Shaping an antibody interface against HisIE

The starting design is an antibody Fv set against HisIE, a bifunctional histidine biosynthesis protein from Spirochaetia, or possibly one domain of it. Every structure and outcome here comes from computer prediction, not laboratory measurement.

Target: MQSAAESGIVPAVVQNAETGEVLILAYVNEEALNQSLEKQIAVFYSTSRKELWIKGATSGDYLDLVEIRINCEQNSLLYLVKPRAGGVCHTRDSEGHTRKSCYYRKLTETGLSPVTSGPLPWHDNSK

Starting design: VH: EVQLQQFGAELVKPGASVKISCKASGYDFLKYDIDWVKQSHGKSLEWIGDIEPKSGLIVYNQKFKGKATLTVDKSSSTAYMELRSLTSEDTAIYYCARQRNRRMDHWGQGTSVTVSS VL: DIVMTQSPSSLSVSAGEKVTMSCKSSQSLFNGISQKYRLAWYQQKPGQPPKLLISGASTRASGVPDRFTGSGSGTDFTLTISSVQAEDLAVYYCQNSRLIPYTFGAGTKLELK

Co-folded model of the target and the binder:
């Protein structure tokens, strides 16, 4: 992987390999990528803390790595994962559960509103 | 020559803690992870966790979260594992091993921990 | 956790014989990124730490004699020793190296008659 920004850090879209749900956008440097591949779990780089981090390090609810894809310009990654348990996002819904995705609000011309459709709102299983 | 030096035996009382060491030599300590493995007498091996000395990144087997704490001292090329709140179930030999790409290609001789009532 | 099941639990053979031992995992150990099975074999002689024999299901570690062969795919893996020698007396462990926690099998003990 080559960084299009000479910082060596690229964004990584994280997607549930079973449901297709996009879960979170994170960042990955070379070491985070190497550790992800070695451990077969998603390992990220925190640009604010300047350190590696792992979702689930405390709870054991890792994001098990299925596949990593790279975009055409080789400046971003797609992490296809299987979450073990719990939500991916540390924010909580009205019932106190961690959210399954950080993309739980849609942007409209009038502001933010809750996502009430499934992960693929245009995928209609009409008969 | 790659070596991971562990020291012999620890006899400890229940409820105490023990910190065992693993001194690496003969390679670049920052280029490999250190894994810790438990072997109870006559039983199989259990992976405890690993630590990357370069970044400090630690991954635990959830079974050992809260029991084991992994640290490194980069300046002395030494890895440590502390076991707390010891019980008879913690009596075992504890190995360190260097690891890259999930290959644990060199192991220490092990530290025997005996927890006596 | 991935359960690793080894069989038989022990083998007794004469020097020079071919030995085959089995390791089965409760889930596929295939790594789609590396295109290899994340399965390792370790040898542990009496009074010694384990020694890496095989990684990636079939890749011999440095210094491991050619008589040791790892094979298999999916969930079924085999370690073969083509002509057993006296120094091969040991317990052989397989290990899941695909998913945390990296679990070991219970081992196959090789004894010489």

The prefixes H: and L: mark the antibody's heavy and light chains, each numbered sequentially. Residues without a prefix belong to the target.

The Fv sits over a helix bearing E31, Q35, L37, E38 and K39, and over nearby strands and loops. H:D33 and H:D50 form salt bridges with K39, and H:L57 rests against Q35, L52 and I54. On the light-chain side, L:I33 lies against L37, L65 and E67, while L:I100 touches I41. Each round changes the best design so far, called the template, and is compared with it.

Round 1. Changing N to L at position H:101 and Y to W at position L:102 is predicted to diminish binding. In the template, H:N101 of CDR-H3 only grazes E38, and L:Y102 of CDR-L3 hydrogen-bonds to the K39 backbone. The variant cannot be placed reliably, so its contacts are unknown and neither change can be singled out.

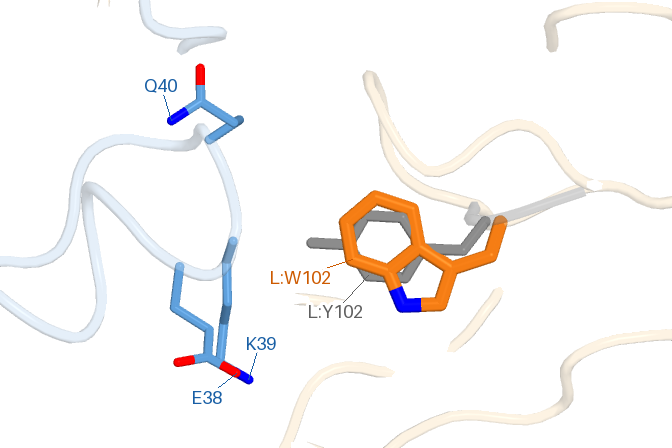
Y to W at position L:102, with the old side chain in gray, the new one in orange and target residues E38, K39 and Q40 in blue. Dashes in these pictures mark polar contacts in a single prediction; some don't hold up in repeat predictions, and the text doesn't count them.

Round 2. In CDR-H2, S to G at position H:55 and L to Y at position H:57 are together expected to diminish binding. H:S55 touches L52, and H:L57 fits against Q35, L52 and I54. Glycine removes a side chain and tyrosine may crowd this largely nonpolar patch, but the variant's placement is too uncertain to confirm either idea.

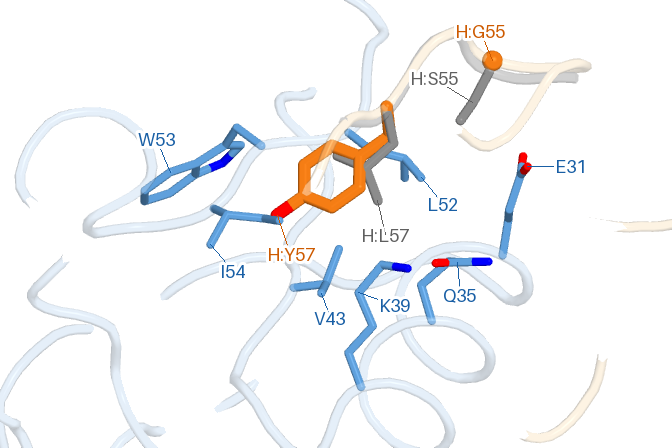
S to G at position H:55 and L to Y at position H:57, overlaid on the template's pose near Q35, L52 and I54.

Round 3. Predicted binding diminishes with D to V at position H:33 and N to K at position H:101. H:D33, in CDR-H1, lies near the like-charged E38 but pairs with K39. Valine cannot keep that salt bridge, a plausible cost, although no dependable pose emerges and the new lysine may also contribute.

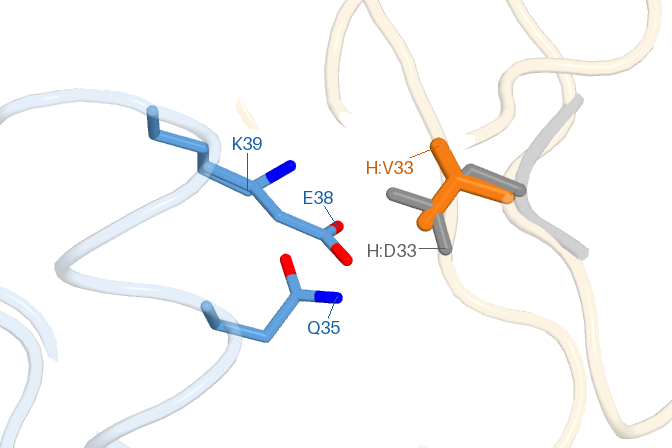
D to V at position H:33, overlaid on the template's pose beside Q35, E38 and K39.

Round 4. A single change, E to S at position H:52, is predicted to boost binding. The CDR-H2 glutamate hydrogen-bonds to Q35 but also presses its negative charge against E31. Small, neutral serine hardly reaches either residue, which suggests that relieving the repulsion is worth more than the lost hydrogen bond. This variant becomes the template.

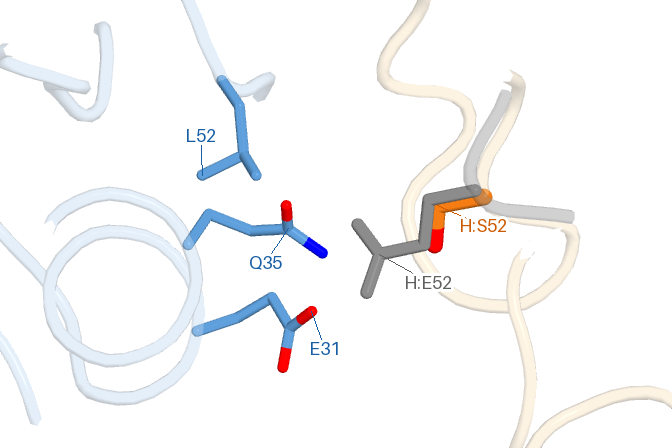
E to S at position H:52, near E31, Q35 and L52.

Round 5. With Y to R at position L:102, predicted binding is essentially unchanged. The tyrosine by now only brushes K39, and arginine only brushes E38, forming no salt bridge. Elsewhere, H:R102 gains a hydrogen bond to the L37 backbone and no longer sits close to K39, while contacts with Q40 and I41 lapse. These shifts may cancel, and the template stays.

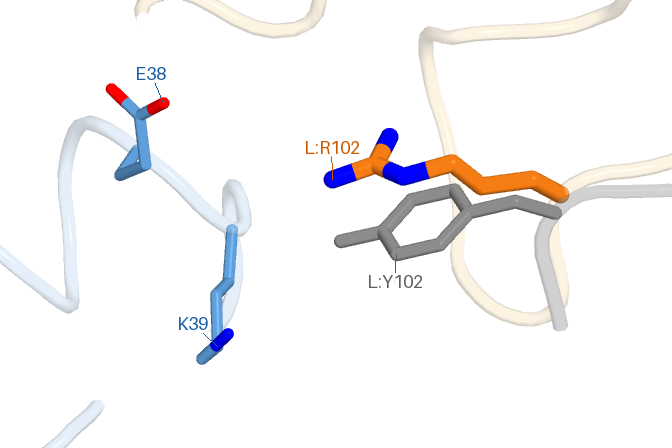
Y to R at position L:102, beside E38 and K39.

Round 6. Pairing G to R at position L:32 with Y to W at position L:102 boosts predicted binding. The CDR-L1 glycine has no lasting contact, whereas arginine lies against V66 and forms a salt bridge with E67. Tryptophan's broader ring settles against K39, and H:R102 again trades its proximity to K39 for a bond to the L37 backbone. Either change could supply the gain, and since tryptophan also appears in round 1, it is no guarantee alone. Both are carried forward.

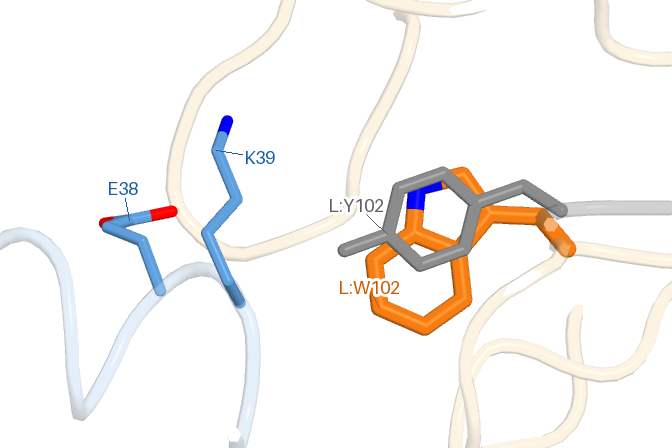
Y to W at position L:102, with E38 and K39.

Round 7. The change I to E at position L:100 is predicted to diminish binding sharply. This CDR-L3 isoleucine nestles against I41 and Y62 while making a backbone hydrogen bond with R84. The glutamate variant finds no trustworthy pose. A charge is probably costly against these nonpolar surfaces, even with the positive R84 nearby.

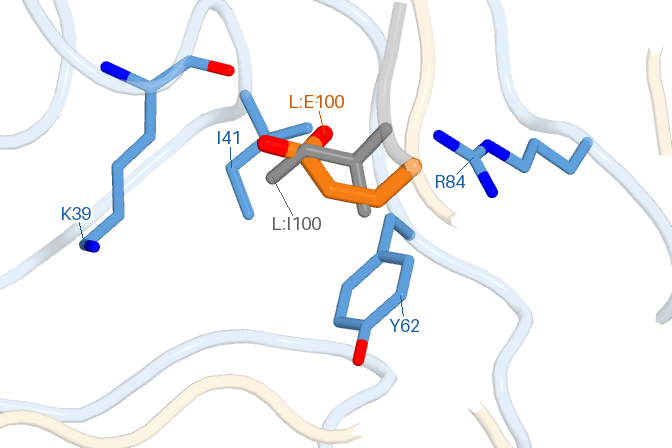
I to E at position L:100, among K39, I41, Y62 and R84.

Round 8. Binding is expected to diminish after D to V at position H:50 and W to Q at position L:102. Both original residues engage K39, the CDR-H2 aspartate by a salt bridge and the tryptophan by packing. Valine scarcely reaches the lysine, and glutamine holds no regular target contact. New packing by H:L57 and H:V59 apparently does not compensate, though the loss cannot be divided between the changes.

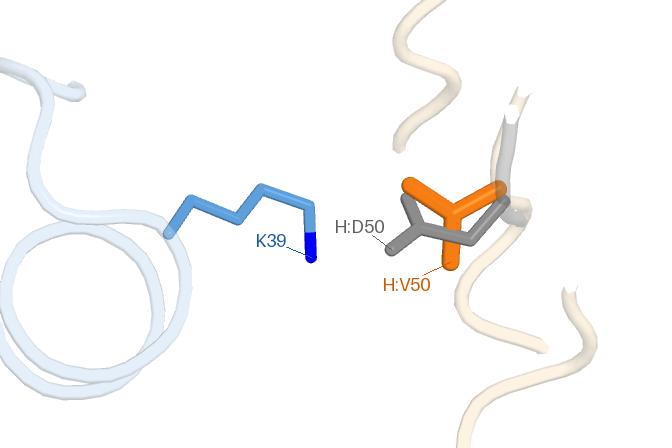
D to V at position H:50, next to K39.

Round 9. I to T at position L:100 diminishes binding in the prediction. Threonine keeps the backbone bond with R84 and adds another hydrogen bond to it, but gives up the packing against I41 and Y62. Taken with round 7, this suggests that nonpolar bulk matters more here than an extra polar contact.

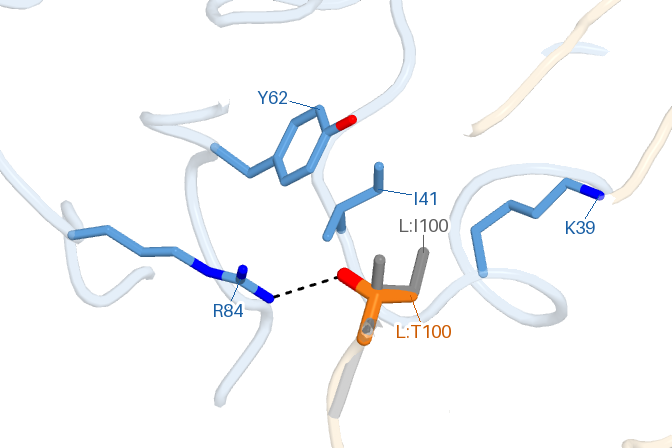
L:100 changed from I to T, with I41, Y62 and R84 nearby.

Round 10. L to F at position L:99 leaves predicted binding about level. In CDR-L3, phenylalanine leans on D64 just as leucine does, and a larger nonpolar group seems to offer this acidic residue little. L:R98 gains a hydrogen bond to the L65 backbone, but L:W102 loses touch with K39. The template keeps its leucine.

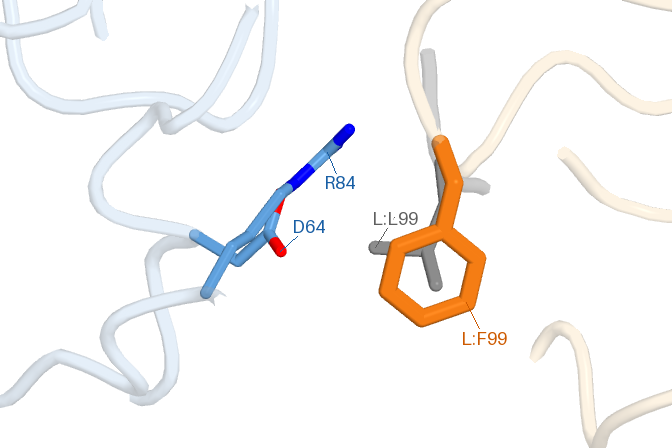
L to F at position L:99, near D64 and R84.

Round 11. Changing N to L at position L:31 is predicted to diminish binding. The CDR-L1 asparagine hydrogen-bonds to Q40, which leucine can only rest against. L:I33, L:L99 and L:W102 also lose contact with E67, D64 and K39, respectively, so the polar link may help seat both light-chain loops.

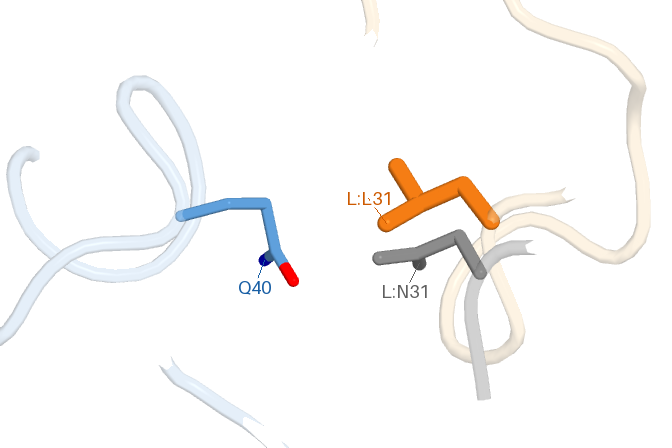
N to L at position L:31, beside Q40.

Round 12. Together, S to K at position H:52 and I to Y at position L:33 greatly diminish predicted binding. The serine makes only glancing contact with E31 and Q35, while the CDR-L1 isoleucine fits against L37, L65, V66 and E67. Lysine might seem a good match for E31, but the variant yields no reliable pose. Either larger side chain could be crowding its site.

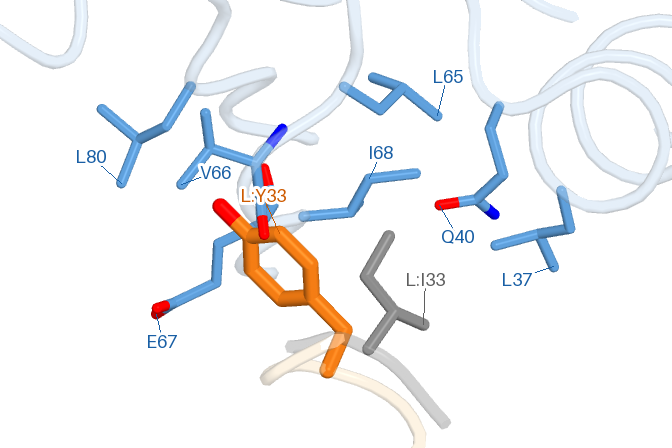
I to Y at position L:33, overlaid on the template's pose near L37, L65, V66 and E67.

Round 13. L to K at position L:99, combined with I to L at position L:100, is expected to boost binding. At L:100, leucine preserves the packing against I41 and Y62 and the backbone bond with R84, consistent with a preference for nonpolar bulk. At L:99, contact shifts from D64 to R84, with no salt bridge. The heavy chain loses contacts with V43, Y62 and L37, so the contacts do not readily explain the gain. Both changes enter the template.

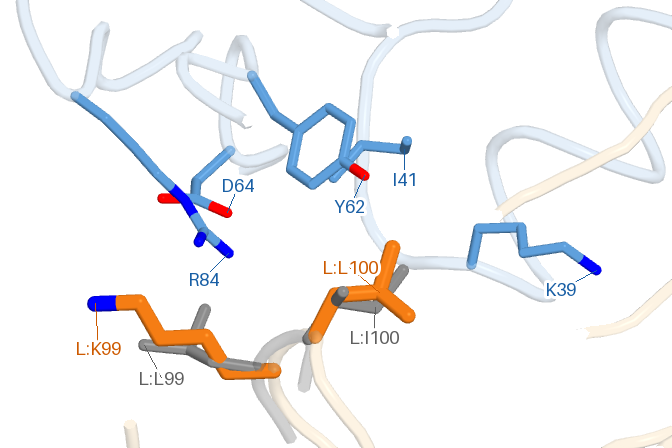
L to K at position L:99 and I to L at position L:100, with I41, Y62, D64 and R84.

Round 14. A charge reversal, R to E at position L:38, boosts predicted binding. The CDR-L1 arginine hydrogen-bonds to the L37 backbone, whereas glutamate makes no sustained target contact. Instead, H:R102 regains its bond to that backbone and lies against E38, and H:D50 sits more snugly on K39. The benefit therefore looks indirect, perhaps because removing a positive charge lets H:R102 settle. The change is kept.

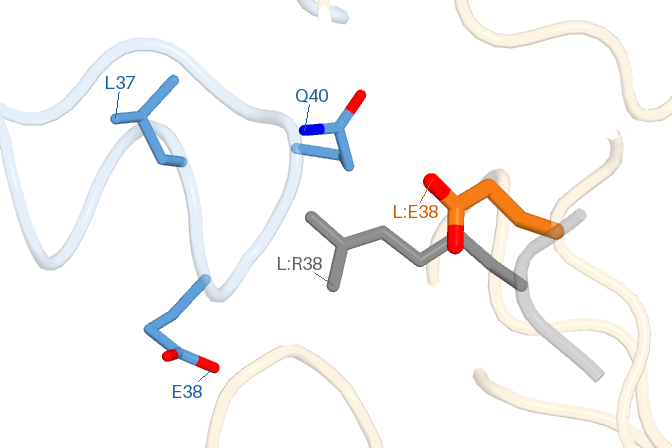
R to E at position L:38, near target residues L37, E38 and Q40.

Round 15. D to N at position H:33 with N to L at position H:101 is predicted to diminish binding. At H:33, asparagine retains the hydrogen bond to Q35 but loses the salt bridge to K39, and H:D50 also stops packing against that lysine. The backbone bond between H:101 and E38 survives. Lost charge pairing would fit round 3 as well, but every variant altered at H:101 also fares worse, so the cause remains open.

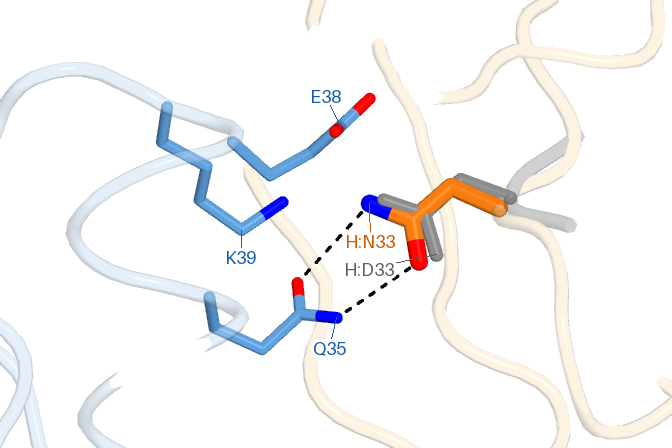
D to N at position H:33, beside Q35, E38 and K39.

The best design overall is the template from round 14, which carries H:S52, L:R32, L:E38, L:K99, L:L100 and L:W102. Its interface is modelled with confidence, and its predicted binding is far stronger than the starting design's.

Final design: VH: EVQLQQFGAELVKPGASVKISCKASGYDFLKYDIDWVKQSHGKSLEWIGDISPKSGLIVYNQKFKGKATLTVDKSSSTAYMELRSLTSEDTAIYYCARQRNRRMDHWGQGTSVTVSS VL: DIVMTQSPSSLSVSAGEKVTMSCKSSQSLFNRISQKYELAWYQQKPGQPPKLLISGASTRASGVPDRFTGSGSGTDFTLTISSVQAEDLAVYYCQNSRKLPWTFGAGTKLELK

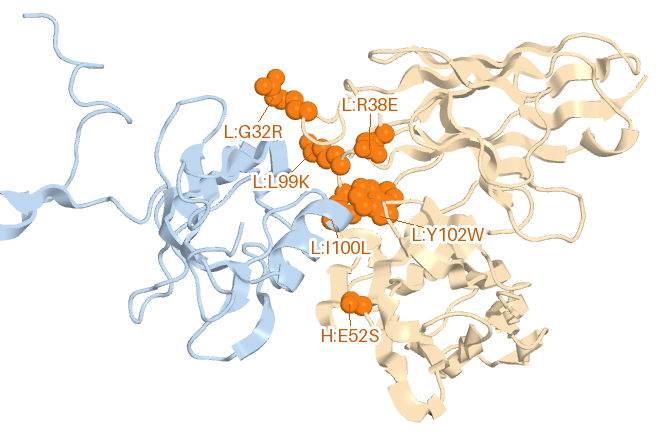
The final complex, with the target in pale blue, the binder in pale orange and side chains that differ from the start as orange spheres.

Against this target, the predictions favor surrounding K39 with acidic side chains at H:33 and H:50, with tryptophan at L:102 alongside. They favor aliphatic residues on the nonpolar patches: L:100 against I41 and Y62, H:57 against L52 and I54, and L:33 against L37 and L65. The preferred polar contacts are asparagine at L:31 for Q40, arginine at L:32 for E67, and H:R102 for the L37 backbone, apparently helped by glutamate at L:38. A small, neutral residue suits H:52.

The predictions most directly disfavor an acid at H:52 facing E31, a polar or charged residue at L:100, and leucine in place of the hydrogen-bonding L:N31. Evidence from paired changes also cautions against removing the acids around K39, replacing H:N101, or putting tyrosine at H:57 or L:33.